The target was a BlaI/MecI/CopY family transcriptional regulator from Dubosiella.

Target sequence: MKILTGREFEVMKVIWDANKSLSAGEIQNKLPDLSIYSVQQVLRKLLKDGFVYIEKSKIQVKALTRFFAPVIKESDYVHSFISPQSSFEIASWLIQETQDKEAIQRIEKLIREKKKEWESLDE

Starting nanobody, numbered sequentially along the chain: QVQLQESGGGLVQAGGSLRLSCAASGNTSNINTDGWYRQAPGKEREFVAGIIFGTITRYADSVKGRFTISRDNAKNTVYLQMNSLKPEDTAVYYCAVSSNLAAVVRGIWDYWGQGTQVTVSS

Here is the predicted structure of the unmutated complex.
Amino acid sequence: MKILTGREFEVMKVIWDANKSLSAGEIQNKLPDLSIYSVQQVLRKLLKDGFVYIEKSKIQVKALTRFFAPVIKESDYVHSFISPQSSFEIASWLIQETQDKEAIQRIEKLIREKKKEWESLDE
Amino acid sequence: QVQLQESGGGLVQAGGSLRLSCAASGNTSNINTDGWYRQAPGKEREFVAGIIFGTITRYADSVKGRFTISRDNAKNTVYLQMNSLKPEDTAVYYCAVSSNLAAVVRGIWDYWGQGTQVTVSS
Repeated sequence: MKILTGREFEVMKVIWDANKSLSAGEIQNKLPDLSIYSVQQVLRKLLKDGFVYIEKSKIQVKALTRFFAPVIKESDYVHSFISPQSSFEIASWLIQETQDKEAIQRIEKLIREKKKEWESLDE
Repeated sequence: QVQLQESGGGLVQAGGSLRLSCAASGNTSNINTDGWYRQAPGKEREFVAGIIFGTITRYADSVKGRFTISRDNAKNTVYLQMNSLKPEDTAVYYCAVSSNLAAVVRGIWDYWGQGTQVTVSS
């Protein structure tokens, strides 16, 4: 499993938190301690490794601007490192701490669907 | 540099199961992504399943719940467990590998196997 470096993770976190693809400039705006050249260098590495892909390109003043989206979700990345017990603990903490009633309803639906799956296996 | 050997294909009745294997040899140290594709006669090759880092899985909608991709890192082998097979699953199945995670999104793979025939009879 490839582990993201500190800089790579910082860039990926900005991309994962966005609900849309982002340009290098948009990413840099969220990471003021990095130069645009550093962000572009990190994006080149992430693109080579395949953590991001270019979702779209637009012509903006004098240049083609590329917009980057993640290949895998943040949850996929994190889940690949943690044990089933830690995953359970994180899920439990989320349920206990959330103020989002819609999130609880979505979780309840997932639990119901999983229970139906187990019943159909006639365990 | 990388050679892929598929096995496990064959003839099976509808409702049956098969397990495909794809053993990788050669310079595999940078391979992090595996995929299975299939091609029925007269049709384009289509994505079936992919696995990234041996853990993150993706499936075509037509096979979700019936097929399971997995990887044995020690053997450099990726598997496709095919359950509840249908005549529509009849195809040549190809494995593919890449060093770029985006292969599952972009459909561009570094190496391909020669394919193994799966035939599902009514």

Every structure and binding outcome described here was predicted by computation rather than measured.

Round 1 changed valine 105 to phenylalanine in CDR3 of the starting nanobody, the initial template. The valine lay against Tyr53 on a target strand. The swap was predicted to weaken binding greatly and was dropped. No reliable pose emerged, so the ring may have been too bulky for this setting.

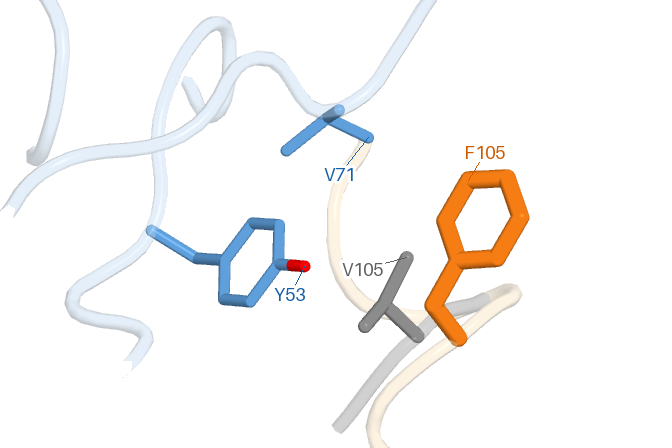
Valine 105 to phenylalanine near target Tyr53 and Val71, with the old side chain gray, the new one orange and target residues blue. The close-ups each come from a single predicted structure, whose polar contacts are dashed; only those that persist from model to model count as bonds in the text.

Round 2 combined isoleucine 56 to phenylalanine in CDR2 with serine 99 to arginine in CDR3. The isoleucine rested on target Ile72 and Asp76, while the serine grazed target Asp49. This binder was a much weaker predicted hit than the template and could not be placed with confidence. Either larger side chain might have crowded the interface.

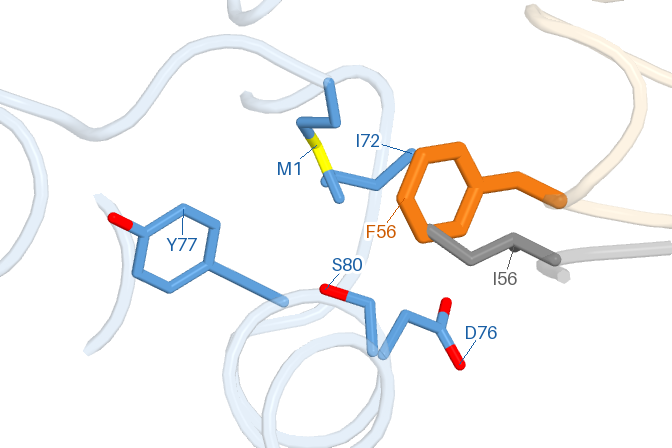
Isoleucine 56 to phenylalanine near target Ile72, Asp76 and Tyr77.

Round 3 changed phenylalanine 53 to tryptophan and isoleucine 56 to leucine, both in CDR2. The former covered target Met1, Lys2 and Phe51, and the latter met Ile72 and Asp76. The change hurt predicted binding and left the pose uncertain. Isoleucine's branching may have suited its site better than leucine's, although neither swap was isolated.

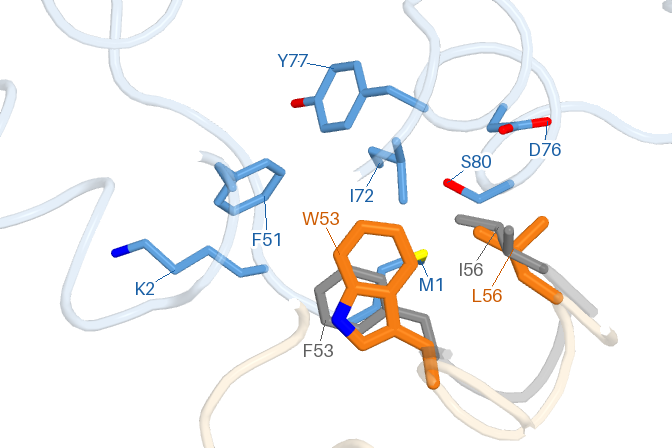
Phenylalanine 53 to tryptophan and isoleucine 56 to leucine near target Met1, Phe51 and Ile72.

Round 4 changed leucine 101 to tyrosine in CDR3. The leucine sat against target Gly50 and Phe51, and its backbone hydrogen-bonded to that of Asp49. The swap had essentially no effect on predicted binding and was not kept. Tyrosine retained the packing, reached target Met1 and bonded to the Lys2 backbone, gains perhaps offset by losing the Asp49 bond.

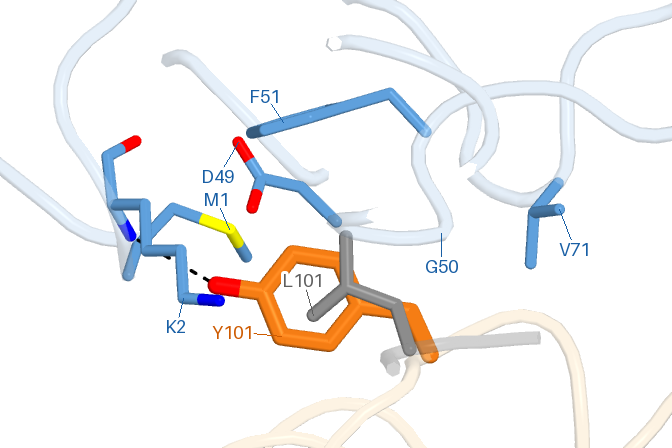
Leucine 101 to tyrosine near target Met1, Lys2, Gly50 and Phe51.

Round 5 paired asparagine 100 to histidine with leucine 101 to tyrosine. The asparagine hydrogen-bonded to the backbone of Leu47 and Lys48 near the end of a target helix, beside the leucine's contacts at Asp49 to Phe51. The binder was a far weaker predicted hit, with no dependable pose. Since the tyrosine alone had been neutral, suspicion fell on histidine, whose ring may not have reproduced the amide's bonding geometry.

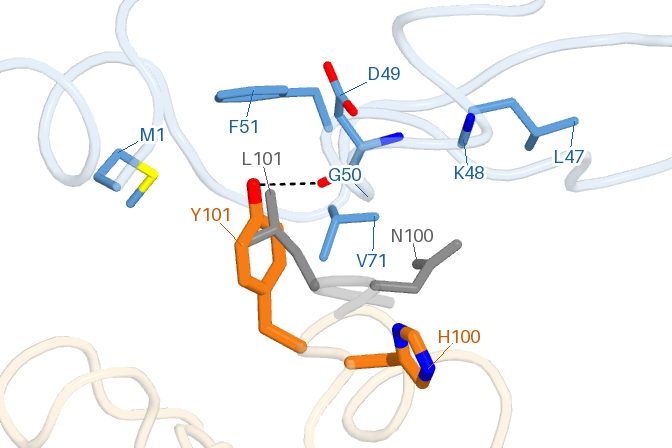
Asparagine 100 to histidine and leucine 101 to tyrosine near target Leu47, Lys48 and Phe51.

Round 6 changed isoleucine 52 to phenylalanine in CDR2 and valine 105 to isoleucine. The old residues brushed target Ile72 and leaned on target Tyr53, respectively. The change badly hurt modelled binding, and no credible complex formed. Both swaps added bulk, but their effects could not be separated.

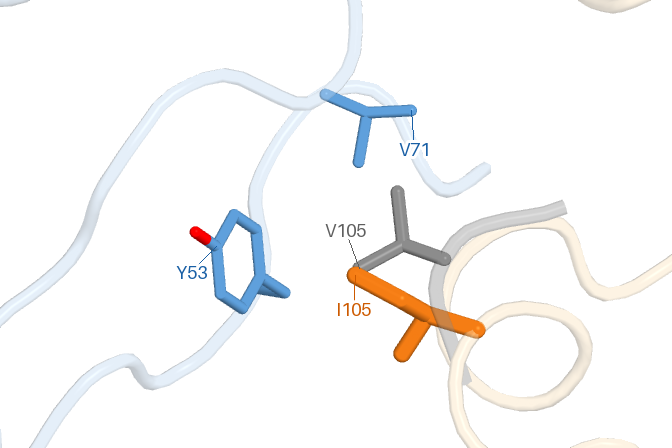
Valine 105 to isoleucine, overlaid on the template's pose, near target Tyr53 and Val71.

Round 7 combined isoleucine 52 to valine with leucine 101 to tyrosine, replacing a marginal contact with target Ile72 and the leucine's hold on Asp49 to Phe51. The pair was predicted to weaken binding sharply, and its placement was unreliable. Given the tyrosine's neutrality alone, Ile52 may have mattered more than its light contact suggested, perhaps by supporting CDR2.

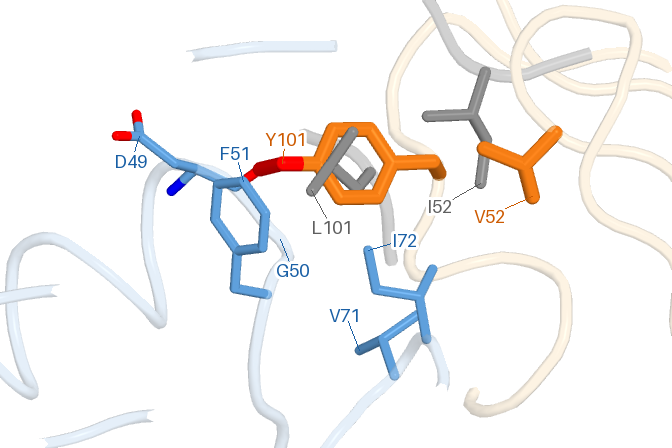
Isoleucine 52 to valine and leucine 101 to tyrosine near target Gly50, Phe51 and Ile72.

Round 8 changed asparagine 32 to tyrosine in CDR1, phenylalanine 53 to tryptophan, arginine 58 to lysine in CDR2 and arginine 106 to threonine in CDR3. Asn32 had no stable target contact, and Phe53 covered target Met1, Lys2 and Phe51. Arg58 skimmed target Val71, Ile72 and Asp76, and Arg106 skimmed target Tyr53. The binder was a comparable predicted hit, so the template stayed.

Tyr32 met target Lys2, and Trp53 extended the old packing to target Ile72, Tyr77 and Ser80, while Lys58 and Thr106 remained peripheral. Binder Ser99 gained a backbone hydrogen bond to target Lys2, and binder Ala102 settled against target Gly50. The contacts did not explain why this broader interface brought no advantage.

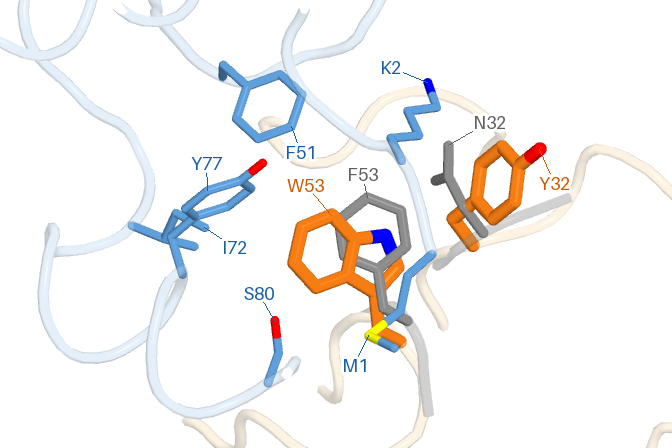
Phenylalanine 53 to tryptophan and asparagine 32 to tyrosine near target Lys2, Phe51 and Tyr77.

Round 9 changed only asparagine 100 to arginine, replacing the residue bonded to the backbone of target Leu47 and Lys48. The change severely hurt predicted binding and gave no trustworthy pose. A short, neutral amide probably fitted this helix end in a way that a long, charged side chain could not.

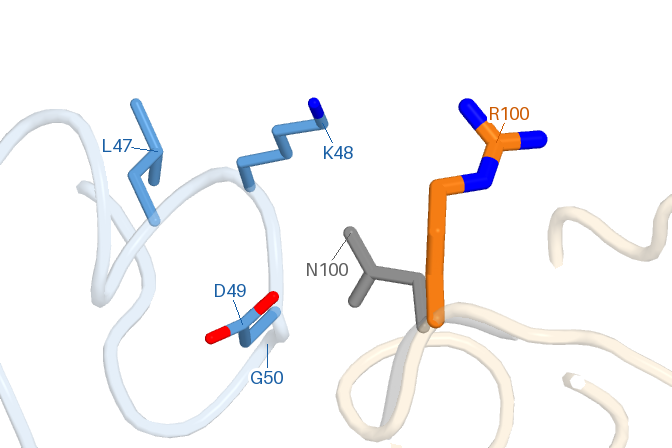
Asparagine 100 to arginine, overlaid on the template's pose, near target Leu47, Lys48 and Asp49.

Round 10 changed isoleucine 52 to phenylalanine and phenylalanine 53 to leucine. The first lightly touched target Ile72, and the second lay over Met1, Lys2 and Phe51. The swaps greatly weakened modelled binding and left the binding mode unresolved. Disturbed CDR2 packing or loss of the flat ring at position 53 could each have contributed.

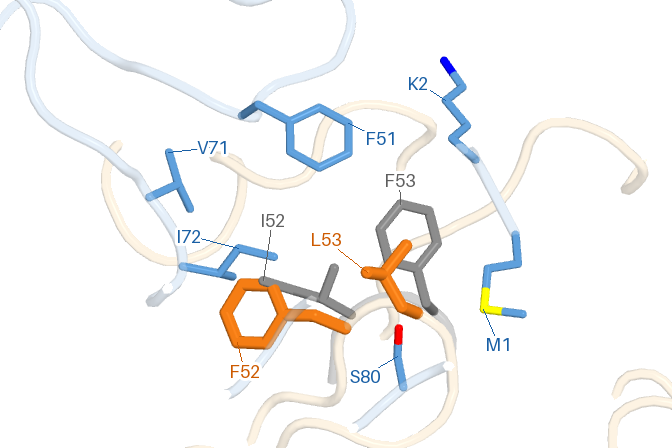
Isoleucine 52 to phenylalanine and phenylalanine 53 to leucine near target Met1, Phe51 and Ile72.

Round 11 paired isoleucine 52 to threonine with asparagine 100 to alanine, at the light contact with target Ile72 and the bonds to target Leu47 and Lys48. The binder was a much weaker predicted hit and lacked a convincing pose. Alanine has no side-chain hydrogen-bond donor, and threonine made a hydrophobic position polar, so either could have been responsible.

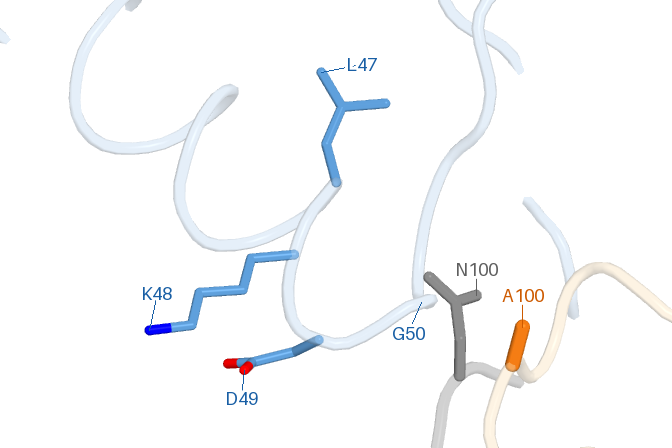
Asparagine 100 to alanine near target Leu47, Lys48 and Asp49.

Round 12 changed phenylalanine 53 to tyrosine and threonine 55 to glutamine in CDR2. The ring had covered target Met1, Lys2 and Phe51, while the threonine just reached Ser80. The change greatly helped predicted binding, and this design became the template. Tyr53 of the binder packed only on target Met1, and Gln55 rested against Ser80. Glutamine's reach or tyrosine's more polar ring may have suited this edge, but the contacts did not account for so large a gain.

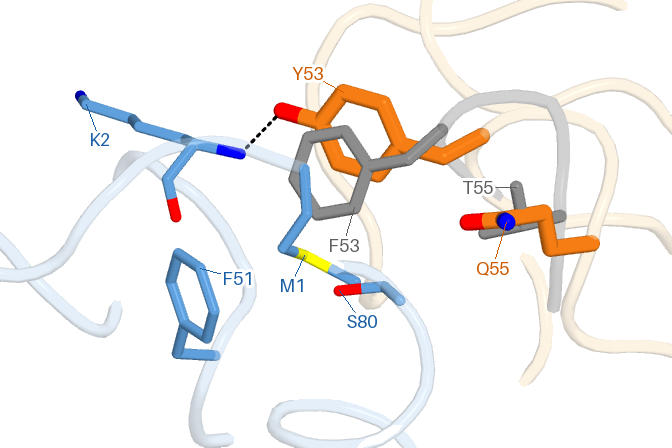
Phenylalanine 53 to tyrosine and threonine 55 to glutamine near target Met1, Phe51 and Ser80.

Round 13 changed leucine 101 to methionine. In the new template, the leucine touched target Gly50, Phe51 and Ile72 and shared a backbone hydrogen bond with Asp49. The swap improved predicted binding and was carried forward. Methionine packed against target Met1, Gly50 and Phe51 without the Asp49 bond. The binder also lost Gln55's packing on target Ser80 and the bonds from Arg58 and Asn100 to the target backbone at Val71 and Leu47, respectively. The flexible, unbranched side chain may have fitted the loop surface well enough to outweigh these losses.

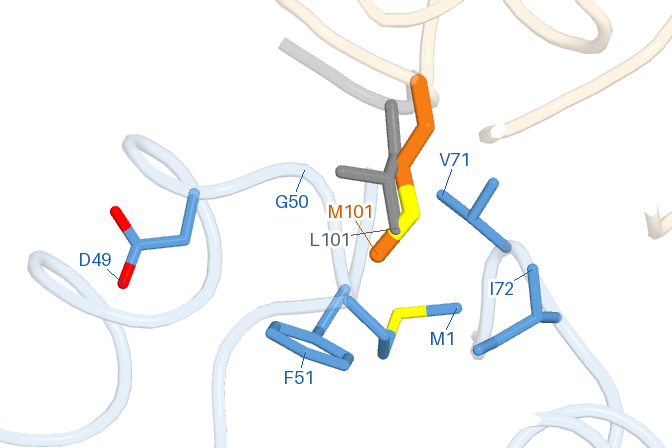
Leucine 101 to methionine near target Met1, Gly50 and Phe51.

Round 14 changed glutamine 55 to threonine, arginine 58 to tyrosine, valine 105 to phenylalanine and arginine 106 to threonine. By then Gln55 only grazed target Ser80, Arg58 formed a salt bridge with target Asp76, and Val105 and Arg106 both lay against target Tyr53. The binder was a stronger predicted hit and became the template.

Tyr58 hydrogen-bonded to the target's Val71 backbone, and Phe105 spanned target Tyr53 and Val71. Thr55 made no lasting contact, and Thr106 made only a slight one with target Tyr53. Broader hydrophobic packing may have helped, but no swap could be credited individually. Phe105 had fared poorly in round 1, so its fit apparently depended on the surrounding residues.

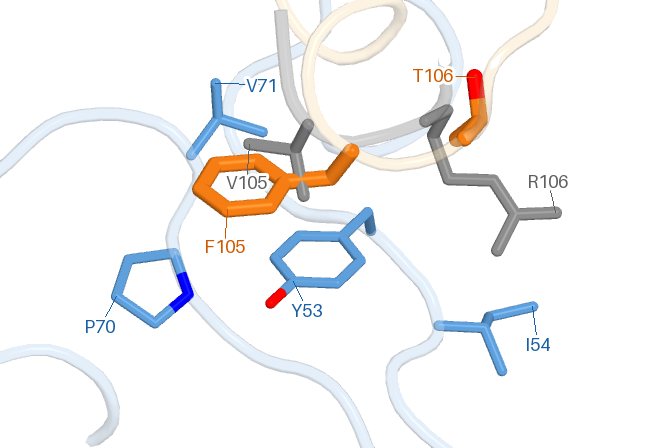
Valine 105 to phenylalanine and arginine 106 to threonine near target Tyr53, Pro70 and Val71.

Round 15 combined tyrosine 53 to isoleucine with asparagine 100 to tyrosine. The old tyrosine rested on target Met1, and the asparagine again bonded to the backbone of both Leu47 and Lys48. The change badly hurt predicted binding and was discarded. Ile53 merely brushed target Met1 and Ser80. Tyr100 kept the Leu47 bond and packed on target Asp49 and Gly50, but lost the Lys48 bond. Looser packing and reduced backbone bonding were both plausible causes.

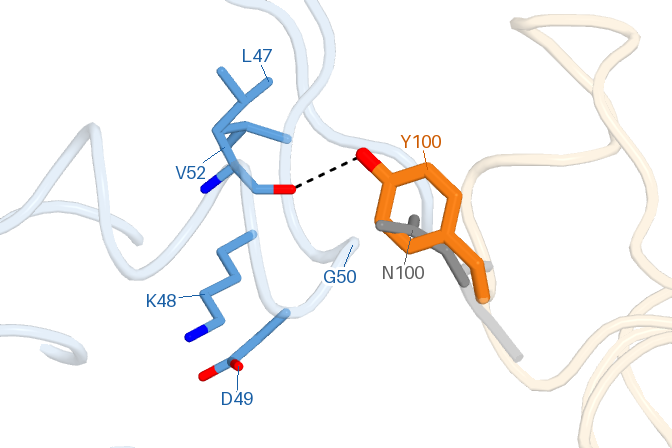
Asparagine 100 to tyrosine near target Leu47, Lys48, Asp49 and Gly50.

Round 16 changed methionine 101 to leucine, where the methionine lay against target Gly50 and Phe51. The swap greatly weakened predicted binding and was not kept. Leucine touched the same residues, so the contacts did not explain the loss, but the result agreed with round 13 in favoring methionine.

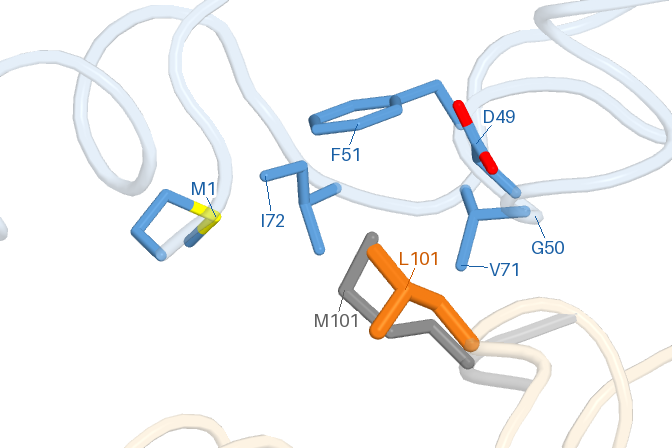
Methionine 101 to leucine near target Gly50 and Phe51.

The best design came from round 14. It had a confidently modelled interface and was predicted to bind far better than the start, from which it differed by Tyr53, Tyr58, Met101, Phe105 and Thr106.

Final sequence: QVQLQESGGGLVQAGGSLRLSCAASGNTSNINTDGWYRQAPGKEREFVAGIIYGTITYYADSVKGRFTISRDNAKNTVYLQMNSLKPEDTAVYYCAVSSNMAAVFTGIWDYWGQGTQVTVSS

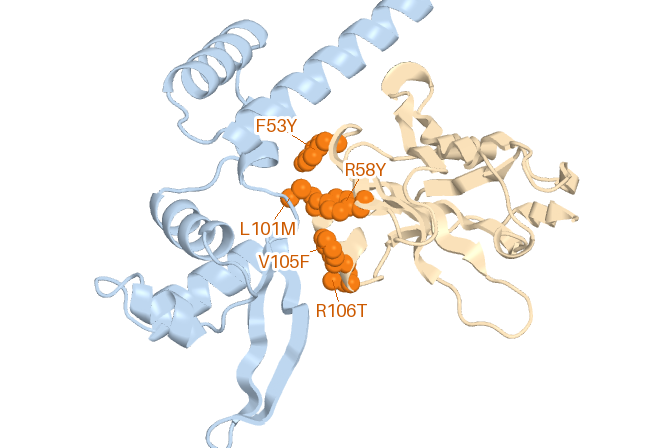
The whole final complex, with the target pale blue, the binder pale orange and side chains that differ from the start as orange spheres.

The predictions favored a binder that combined hydrogen bonds to the target's backbone with close hydrophobic packing. In CDR3, this meant the small amide of Asn100 at target Leu47 and Lys48, and flexible Met101 over target Gly50 and Phe51. Phe105 across target Tyr53 and Val71 was favored only alongside other swaps. In CDR2, the preferred arrangement had an aromatic residue at position 53 against target Met1, Ile56 against target Ile72 and Asp76, and Tyr58 bonded to the target's Val71 backbone. The salt bridge to target Asp76 appeared dispensable.

The predictions argued against replacing Asn100 or returning position 101 to leucine. They also disfavored changing Ile52 or Ile56 and placing an aliphatic residue at binder position 53, although those swaps were only tested in combination. Additional contacts alone did not ensure better predicted binding.